The starting design is a nanobody of 118 residues directed at a bacterial PIN domain-containing protein.

Target sequence: MMKILLDTHIAIWSVLDSEKLSDKARAIILDTDNEIYYSAASVWEITIKHMAHPEIFLFSGAHLEKGCEENGFQSLPICNKHAAELETLVRPQNAPPHKDPFDRMLLAQAKSEGMKFLTHDTLIPYYNEPFVISV

Starting nanobody: EVQLVESGGGLVQPGGSLRLSCTASGMDADMYIMGWYRQAPGNQRELAATIMGTVFTEYADSVKGRFTISRDKNTVYLQMNSLKPEDTAVYYCHLKAVDTGGVPLHYWGQGTQVTVSS

Computed backbone of the complex, before any changes:
Amino acid sequence: MMKILLDTHIAIWSVLDSEKLSDKARAIILDTDNEIYYSAASVWEITIKHMAHPEIFLFSGAHLEKGCEENGFQSLPICNKHAAELETLVRPQNAPPHKDPFDRMLLAQAKSEGMKFLTHDTLIPYYNEPFVISV
Amino acid sequence: EVQLVESGGGLVQPGGSLRLSCTASGMDADMYIMGWYRQAPGNQRELAATIMGTVFTEYADSVKGRFTISRDKNTVYLQMNSLKPEDTAVYYCHLKAVDTGGVPLHYWGQGTQVTVSS
């Protein structure tokens, strides 16, 4: 049994039943032995994007929350220990820059909670954390 | 290139049913909304129904309770029940691609005629 934190794109694709969701990701999410989580950080990021361009970015934080609830995904709030965990995230000197604060928070939450982190992002694997699952 | 292929139009009596389908190909977007618009002679094209994912649906008031939109993979269906002469129109499949930071992209099918008459 694994506890799985979804990155924001994986959460969106799961809620929308998108063709972008890989077979590997779909198999992990549908495995009933896994506990699937979505973060308040993802809801926050999506809400900001939707508010900035509501006529273009039609998917809202409320859509994410409702869709995740309907899929049985568990909510993960942000705690002080998650924010403090950011200090333990290290990138190799030769890694491309990674400045997305929401992705960094998700990674820190997964690390702090002992969760696997399911991601399609090409920059996350550069953290070299053993709990990251690229899908 | 994104292509939309519609089918299922035709002639039906009032109270009858039709099912439209639209298959999309060539899509490479993170997020998209598919739906159906319709245009009766002399009128502007108007929304009938949209779907995002499989569950986030919206309907025009004029079709609520009679039309049902659904999606299976890259195909969107519009089940039209209790058809009225006022539903006579050309029905166009529409796809709006919603991507990160990009310009919105709109794709339209060629249209399929639905005629409701006795």
């Amino acid at each position: 049994m694994m506890k799985i934190l979804l990155d924001t794109h994986i959460a969106i694709w799961s809620v929308l039943d998108s063709e972008k969701l890989s077979d590997k990701a779909r198999a992990i999410i549908l495995d009933t032995d896994n506990e699937i989580y979505y973060s308040a950080a993802s809801v926050w990021e999506i809400t900001i994007k939707h508010m900035a361009h509501p006529e273009i970015f039609l998917f809202s934080g409320a859509h994410l929350e409702k869709g995740c609830e309907e899929n049985g995904f568990q909510s993960l709030p942000i705690c002080n220990k998650h924010a403090a965990e950011l200090e333990t995230l290290v990138r190799p000197q030769n890694a491309p820059p990674h400045k997305d604060p929401f992705d960094r928070m998700l990674l820190a939450q997964a690390k702090s909670e002992g969760m696997k982190f399911l991601t399609h992002d090409t920059l996350i694997p550069y953290y070299n954390e053993p709990f990251v699952i690229s899908v | 290139e994104v292509q939309l292929v519609e089918s299922g139009g035709g002639l039906v009596q009032p109270g009858g049913s039709l099912r439209l389908s639209c298959t999309a190909s060539g899509m490479d977007a993170d997020m998209y909304i598919m739906g159906w618009y319709r245009q009766a002679p002399g009128n502007q094209r108007e929304l009938a129904a949209t779907i995002m994912g499989t569950v986030f649906t919206e309907y025009a008031d004029s079709v609520k309770g009679r039309f049902t939109i659904s999606r299976d993979k890259n195909t969107v269906y519009l089940q039209m029940n209790s058809l009225k002469p006022e539903d006579t129109a050309v029905y166009y499949c529409h796809l709006k691609a919603v991507d990160t930071g990009g310009v919105p992209l709109h794709y339209w099918g060629q249209g399929t005629q639905v005629t409701v008459s006795s």

Residues are numbered sequentially along each chain, not by an antibody scheme. Every structure and outcome here is computed, and no affinity has been measured.

The nanobody sits across two stretches of the target, roughly residues 12–20 and 53–71. In CDR1, D28 and D30 form salt bridges with target K20, while M31 and I33 cover target F57, L58 and F59. In CDR2, M52 rests on target F59 and H63, and F56 on target V15, L16 and H63. Framework R71 hydrogen-bonds to the backbone of target L16 and D17. CDR3 lies along target I56 and L58, and its K96 hydrogen-bonds to the backbone of target E55.

Each mutant is built on the baseline, the best design so far, and compared with it.

## Mutant 1: M31I/V55Y

Introducing M31I/V55Y is predicted to raise binding to the target. Where M31 reaches target F57 and F59, the branched I31 also meets I12, L16 and L58, spanning a hydrophobic patch. In CDR2, V55 only grazes target E70, whereas Y55 lies against G67 and E70 and hydrogen-bonds to the G67 backbone. Either swap could supply the gain, and both enter the baseline.

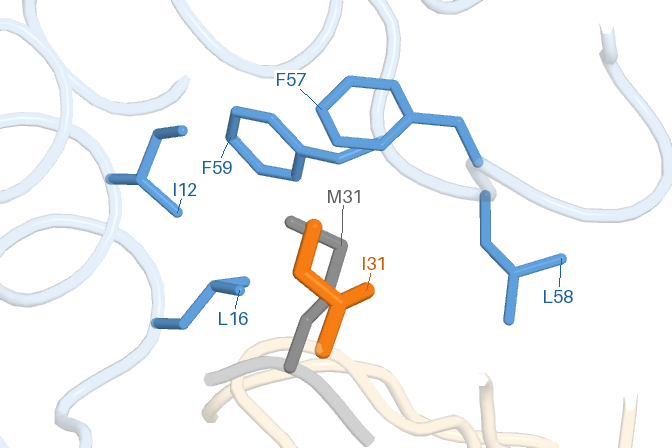
M31I beside target I12, L16, F57, L58 and F59, with the old side chain gray, the new one orange and the target's residues blue. Throughout, dashed lines are the polar contacts of just the one model drawn; some don't hold up in repeat predictions, and the text doesn't count them.

## Mutant 2: D30I/I33P/G53P

Predicted binding after D30I/I33P/G53P is sharply reduced. The mutant has no reliable pose, so only the old contacts can guide us. Isoleucine cannot replace the salt bridge from D30 to target K20, and I33 had rested on target L58. Prolines at 33 and 53 also restrict the backbone and may distort the loops. The baseline stays.

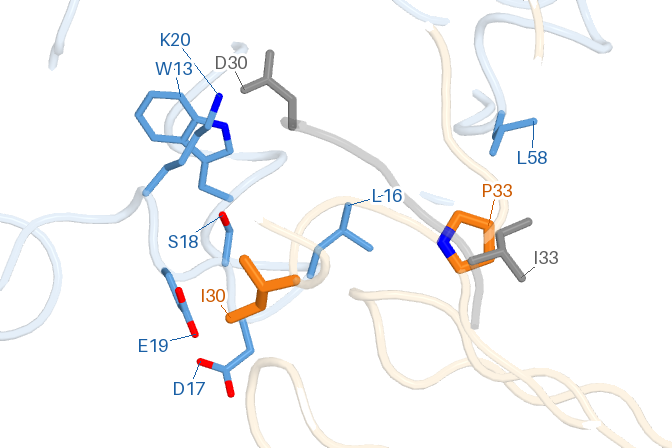
D30I and I33P, laid onto the baseline pose, with target W13, L16 to K20, and L58.

## Mutant 3: D30N/I31R

The nanobody bearing D30N/I31R is expected to stick far worse than the baseline, and it finds no dependable pose. N30 lacks the charge that pairs with target K20, while R31 brings a charge to the hydrophobic patch around target L16 and F59. Either could be costly, and both are dropped.

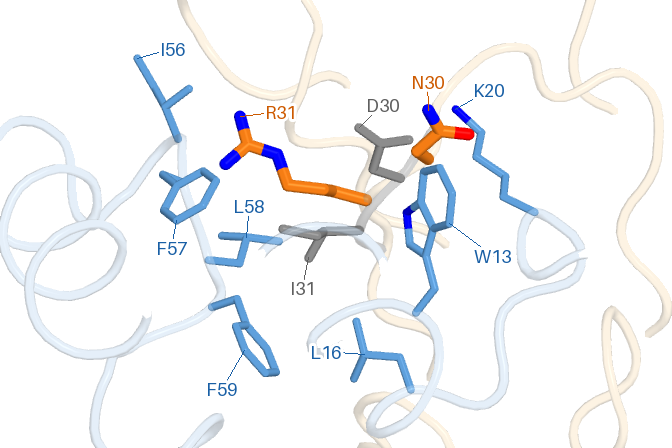
I31R and D30N, laid onto the baseline pose, with target W13, L16, K20 and I56 to F59.

## Mutant 4: I31F/I33F

Carrying I31F/I33F, the nanobody is predicted to attach much less firmly, with no trustworthy placement on the target. Both positions stay hydrophobic, which suggests a problem of shape. Rigid rings may not fit where the isoleucines nestle around target L58. The baseline keeps I31 and I33.

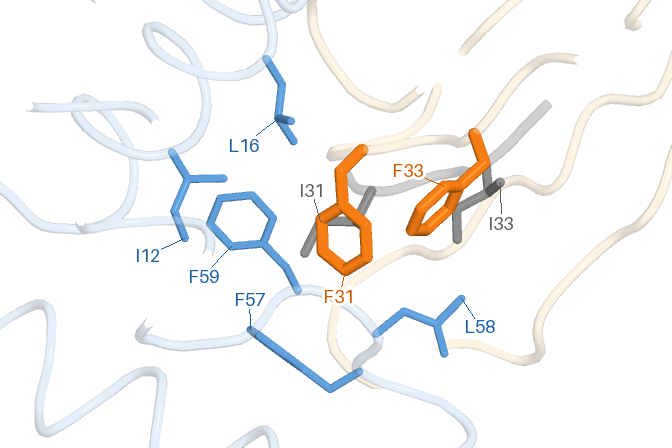
I31F and I33F with target I12, L16, F57, L58 and F59.

## Mutant 5: T54D/F56G

Introducing T54D/F56G lowers predicted binding steeply and leaves the pose unresolved. Glycine removes the ring that covers target V15, L16, H63 and K66. Meanwhile, D54 puts a negative charge where T54 brushes target D17, inviting repulsion. Neither swap is kept.

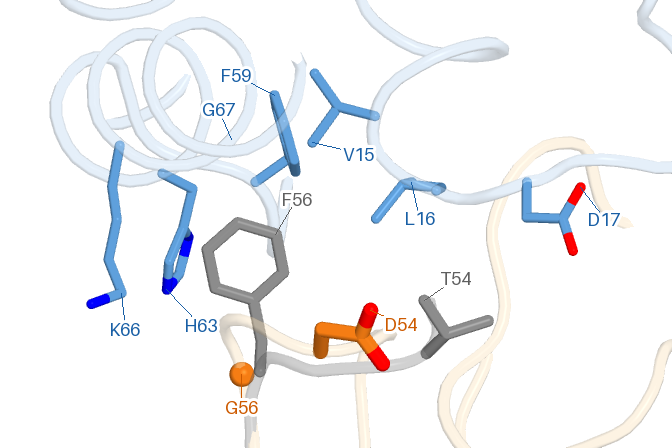
F56G and T54D, laid onto the baseline pose, with target V15, L16, D17, F59, H63, K66 and G67.

## Mutant 6: G53L/T54R/Y55F

Modelled binding after G53L/T54R/Y55F is greatly reduced, and no convincing pose emerges. G53 lies just off target L16, where leucine may lack room. F55 has no hydroxyl to offer the backbone of target G67. R54 could in principle pair with target D17, but its effect cannot be separated from the others. The baseline is unchanged.

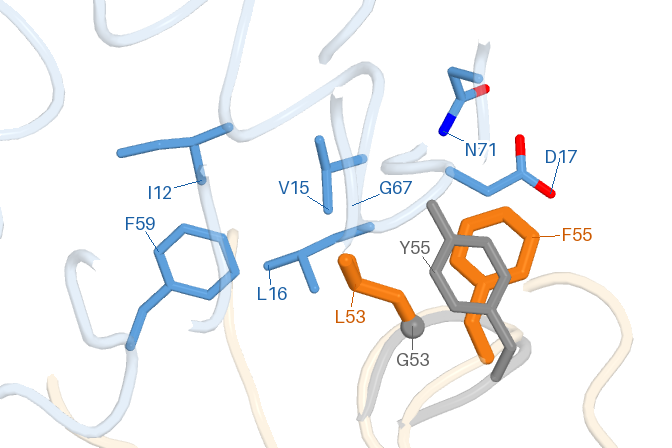
Y55F and G53L, laid onto the baseline pose, with target I12, V15, L16, D17, F59, G67 and N71.

## Mutant 7: G53V/F56G

The nanobody bearing G53V/F56G is predicted to stick far worse than the baseline, again without a settled pose. It loses the F56 ring and adds bulk near target L16. Every mutant replacing G53 or F56 has fared badly, which hints that both matter, although neither is changed alone. Both remain in the baseline.

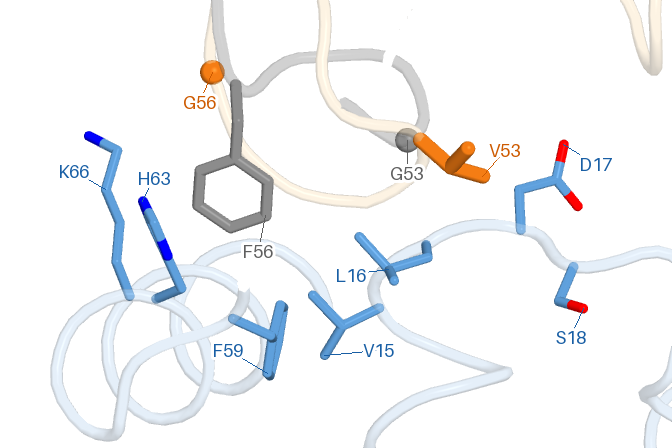
F56G and G53V, laid onto the baseline pose, with target V15 to S18, F59, H63 and K66.

## Mutant 8: T54H/A97Y

Carrying T54H/A97Y, the nanobody is expected to attach much more firmly. H54 turns a glancing contact with target D17 into packing and a hydrogen bond, as suits a donor facing a carboxylate. Y97 just reaches target L58, where A97 has no steady contact.

Elsewhere, binder D30 gains a hydrogen bond to target W13, while Y55 lets go of target G67 and P104 of target I56. H54 offers the clearest explanation, but the swaps arrive together, and both join the baseline.

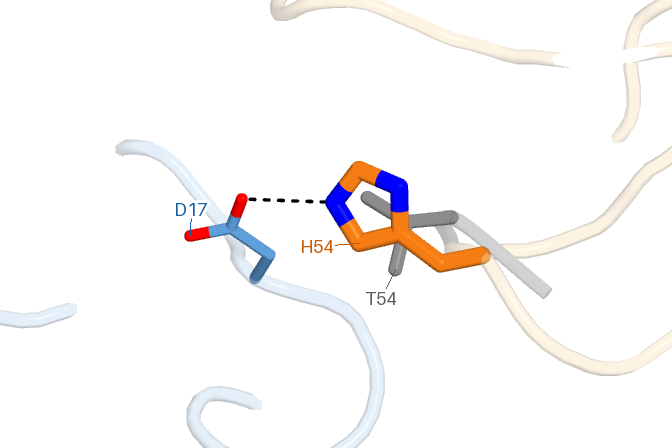
T54H beside target D17.

## Mutant 9: Y97R

Introducing Y97R is predicted to lower binding. R97 loses the light touch on target L58 and makes no lasting contact of its own. This single swap shows that tyrosine is preferred to arginine here. So faint a contact hardly explains the difference, and the ring may also support CDR3. Y97 stays.

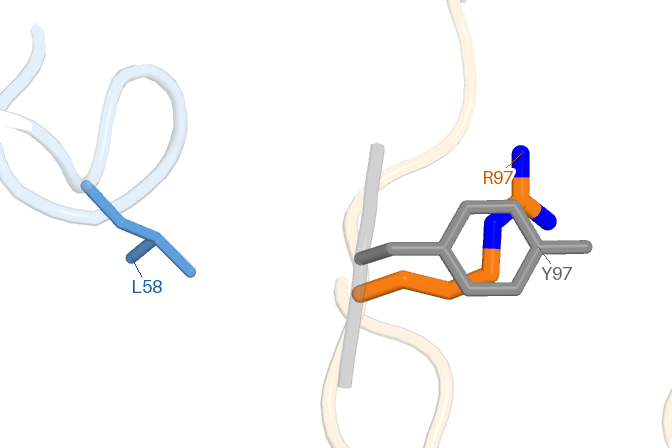
Y97R beside target L58.

## Mutant 10: A29N/G102T

Computed binding after A29N/G102T is reduced. Neither new side chain adds much: N29 only grazes target K20, and T102 target I56, as their predecessors do. However, the pose shifts. Binder D28 loses its salt bridge to target K20, and D30 leaves target W13 for S18 and the E19 backbone. The exchange appears unfavorable, and the baseline stands.

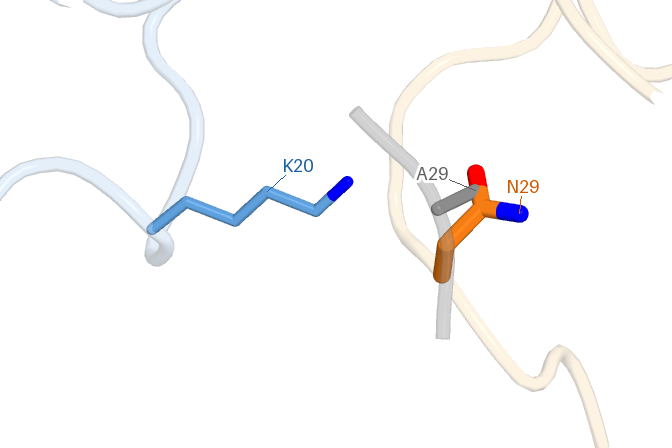
A29N beside target K20.

## Mutant 11: K96H

The nanobody bearing K96H is predicted to stick better than the baseline. By now K96 no longer holds the backbone of target E55, and both lysine and histidine simply rest on target L58. The contacts therefore do not explain the gain, though a compact, mostly neutral ring may suit a leucine neighbor better than a charged chain. H96 is carried forward.

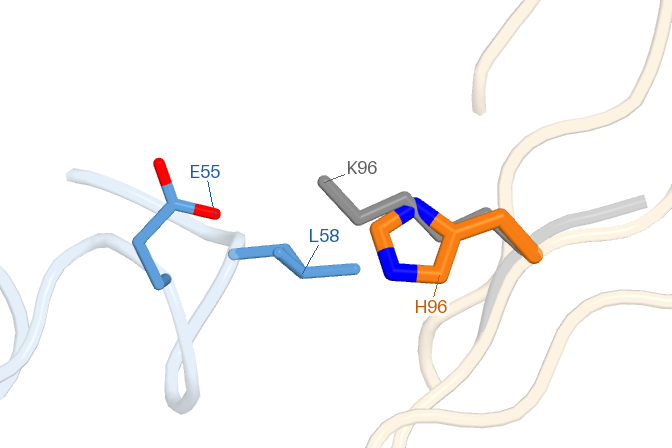
K96H with target E55 and L58.

## Mutant 12: A29E/Y32T

Carrying A29E/Y32T, the nanobody is modelled as attaching much less firmly. E29 forms a salt bridge with target K20, but binder D28 loses its own, so the lysine merely changes partners. D30 again moves from target W13 to S18, and T32 gives up the light contact of Y32 with target E19. A new salt bridge need not be a net gain, and both swaps are discarded.

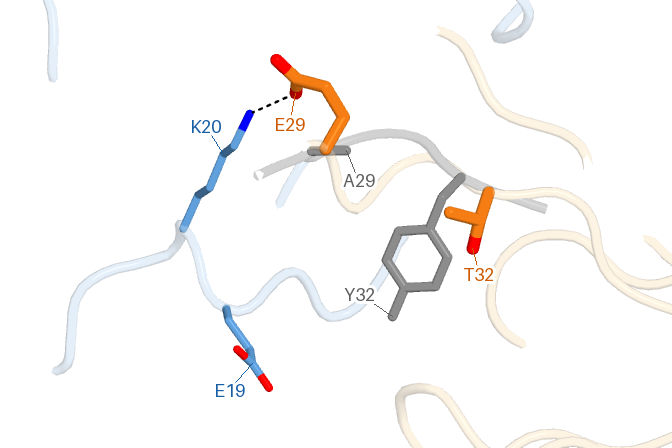
A29E and Y32T with target E19 and K20.

## Mutant 13: Y32V

Introducing Y32V lowers predicted binding markedly. Y32 only skims target E19, and V32 has no steady contact, but the neighbors respond. Binder I31 trades target I12 for L58, and D30 picks up a salt bridge with target K20. The tyrosine probably helps position CDR1, which would also fit the preceding result with threonine. The baseline retains Y32.

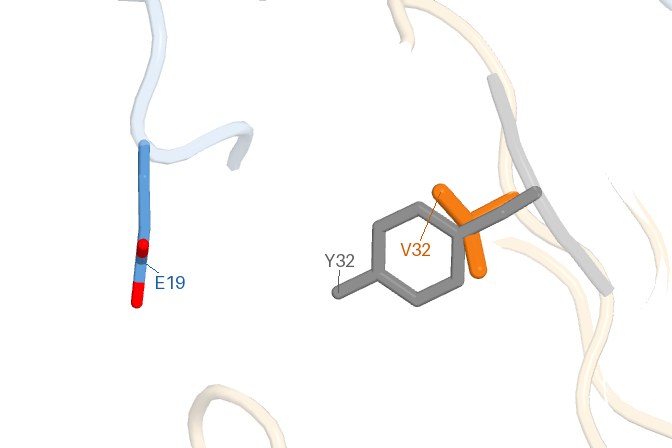
Y32V beside target E19.

## Mutant 14: T100E/G102R/V103T

Predicted binding after T100E/G102R/V103T is improved. Positions 100 and 103 make no steady target contact before or after. R102 lies against target I56, which G102 hardly reaches, presumably using the nonpolar stem of its side chain. This is the visible change, but it is not isolated, and all three swaps enter the baseline.

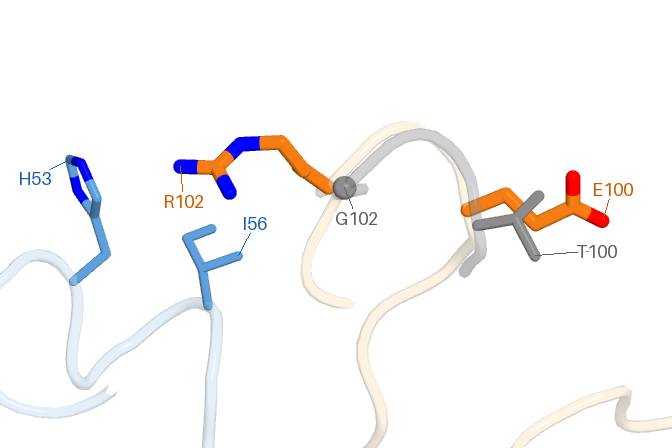
G102R and T100E with target H53 and I56.

## Mutant 15: H54E/R102A

The nanobody bearing H54E/R102A is expected to stick far worse than the baseline. E54 loses both the hydrogen bond and the packing with target D17, plausibly because the two acids repel. A102 still meets target I56, although binder P104, which had regained that contact, loses it. Position 54 is the likelier cause, without being proven so. The baseline holds.

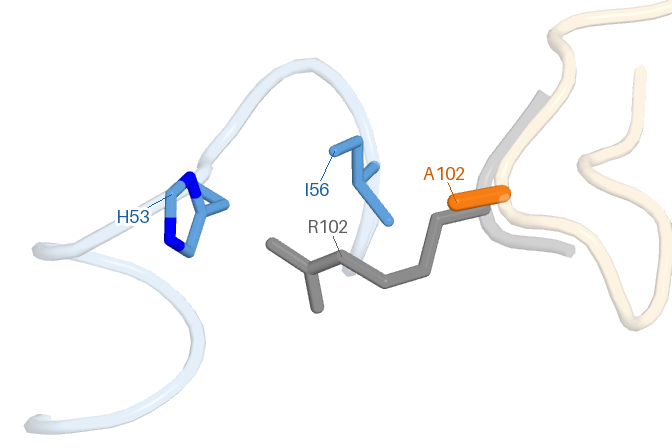
R102A with target H53 and I56.

## The overall best

Mutant 14 is the best design, carrying M31I/T54H/V55Y/K96H/A97Y/T100E/G102R/V103T. Its modelled interface is confident, and its predicted binding is far better than that of the start.

Final nanobody: EVQLVESGGGLVQPGGSLRLSCTASGMDADIYIMGWYRQAPGNQRELAATIMGHYFTEYADSVKGRFTISRDKNTVYLQMNSLKPEDTAVYYCHLHYVDEGRTPLHYWGQGTQVTVSS

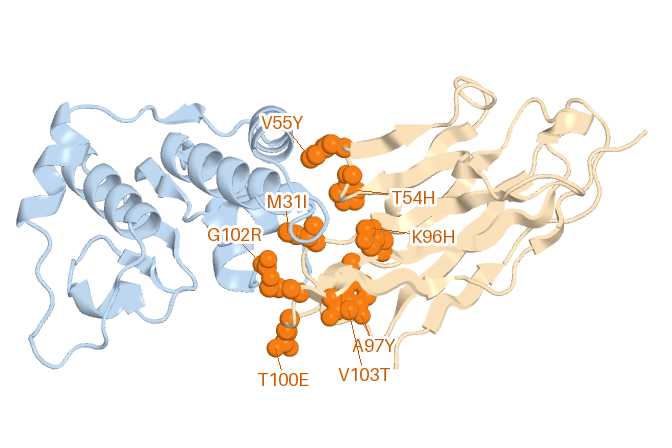
The final complex, with the target pale blue, the nanobody pale orange and side chains that differ from the start as orange spheres.

## What this target wants

The predictions favor close hydrophobic packing at the center. Binder I31 covers target I12, L16, F57 and F59, flanked by M52 and the F56 ring, which share target L16 and H63. Along target I56 and L58, they favor H96 over lysine, accompanied by V98, R102 and P104.

Around this core, they favor matched polar partners. Binder D28 pairs with target K20, D30 with target W13, and H54 with target D17. Y55 now hydrogen-bonds to target N71, while framework R71 holds the backbone of target L16 and D17 and N74 reaches target E19. Tyrosines at binder positions 32 and 97 are worth keeping despite their faint contacts.

Single swaps argue against valine at 32 and arginine at 97. Combined swaps argue, less specifically, against acids at 54, charge or rings at 31, replacing D30, I33 or G53, removing the F56 ring, and changes at 29 that accompany loss of the D28 salt bridge.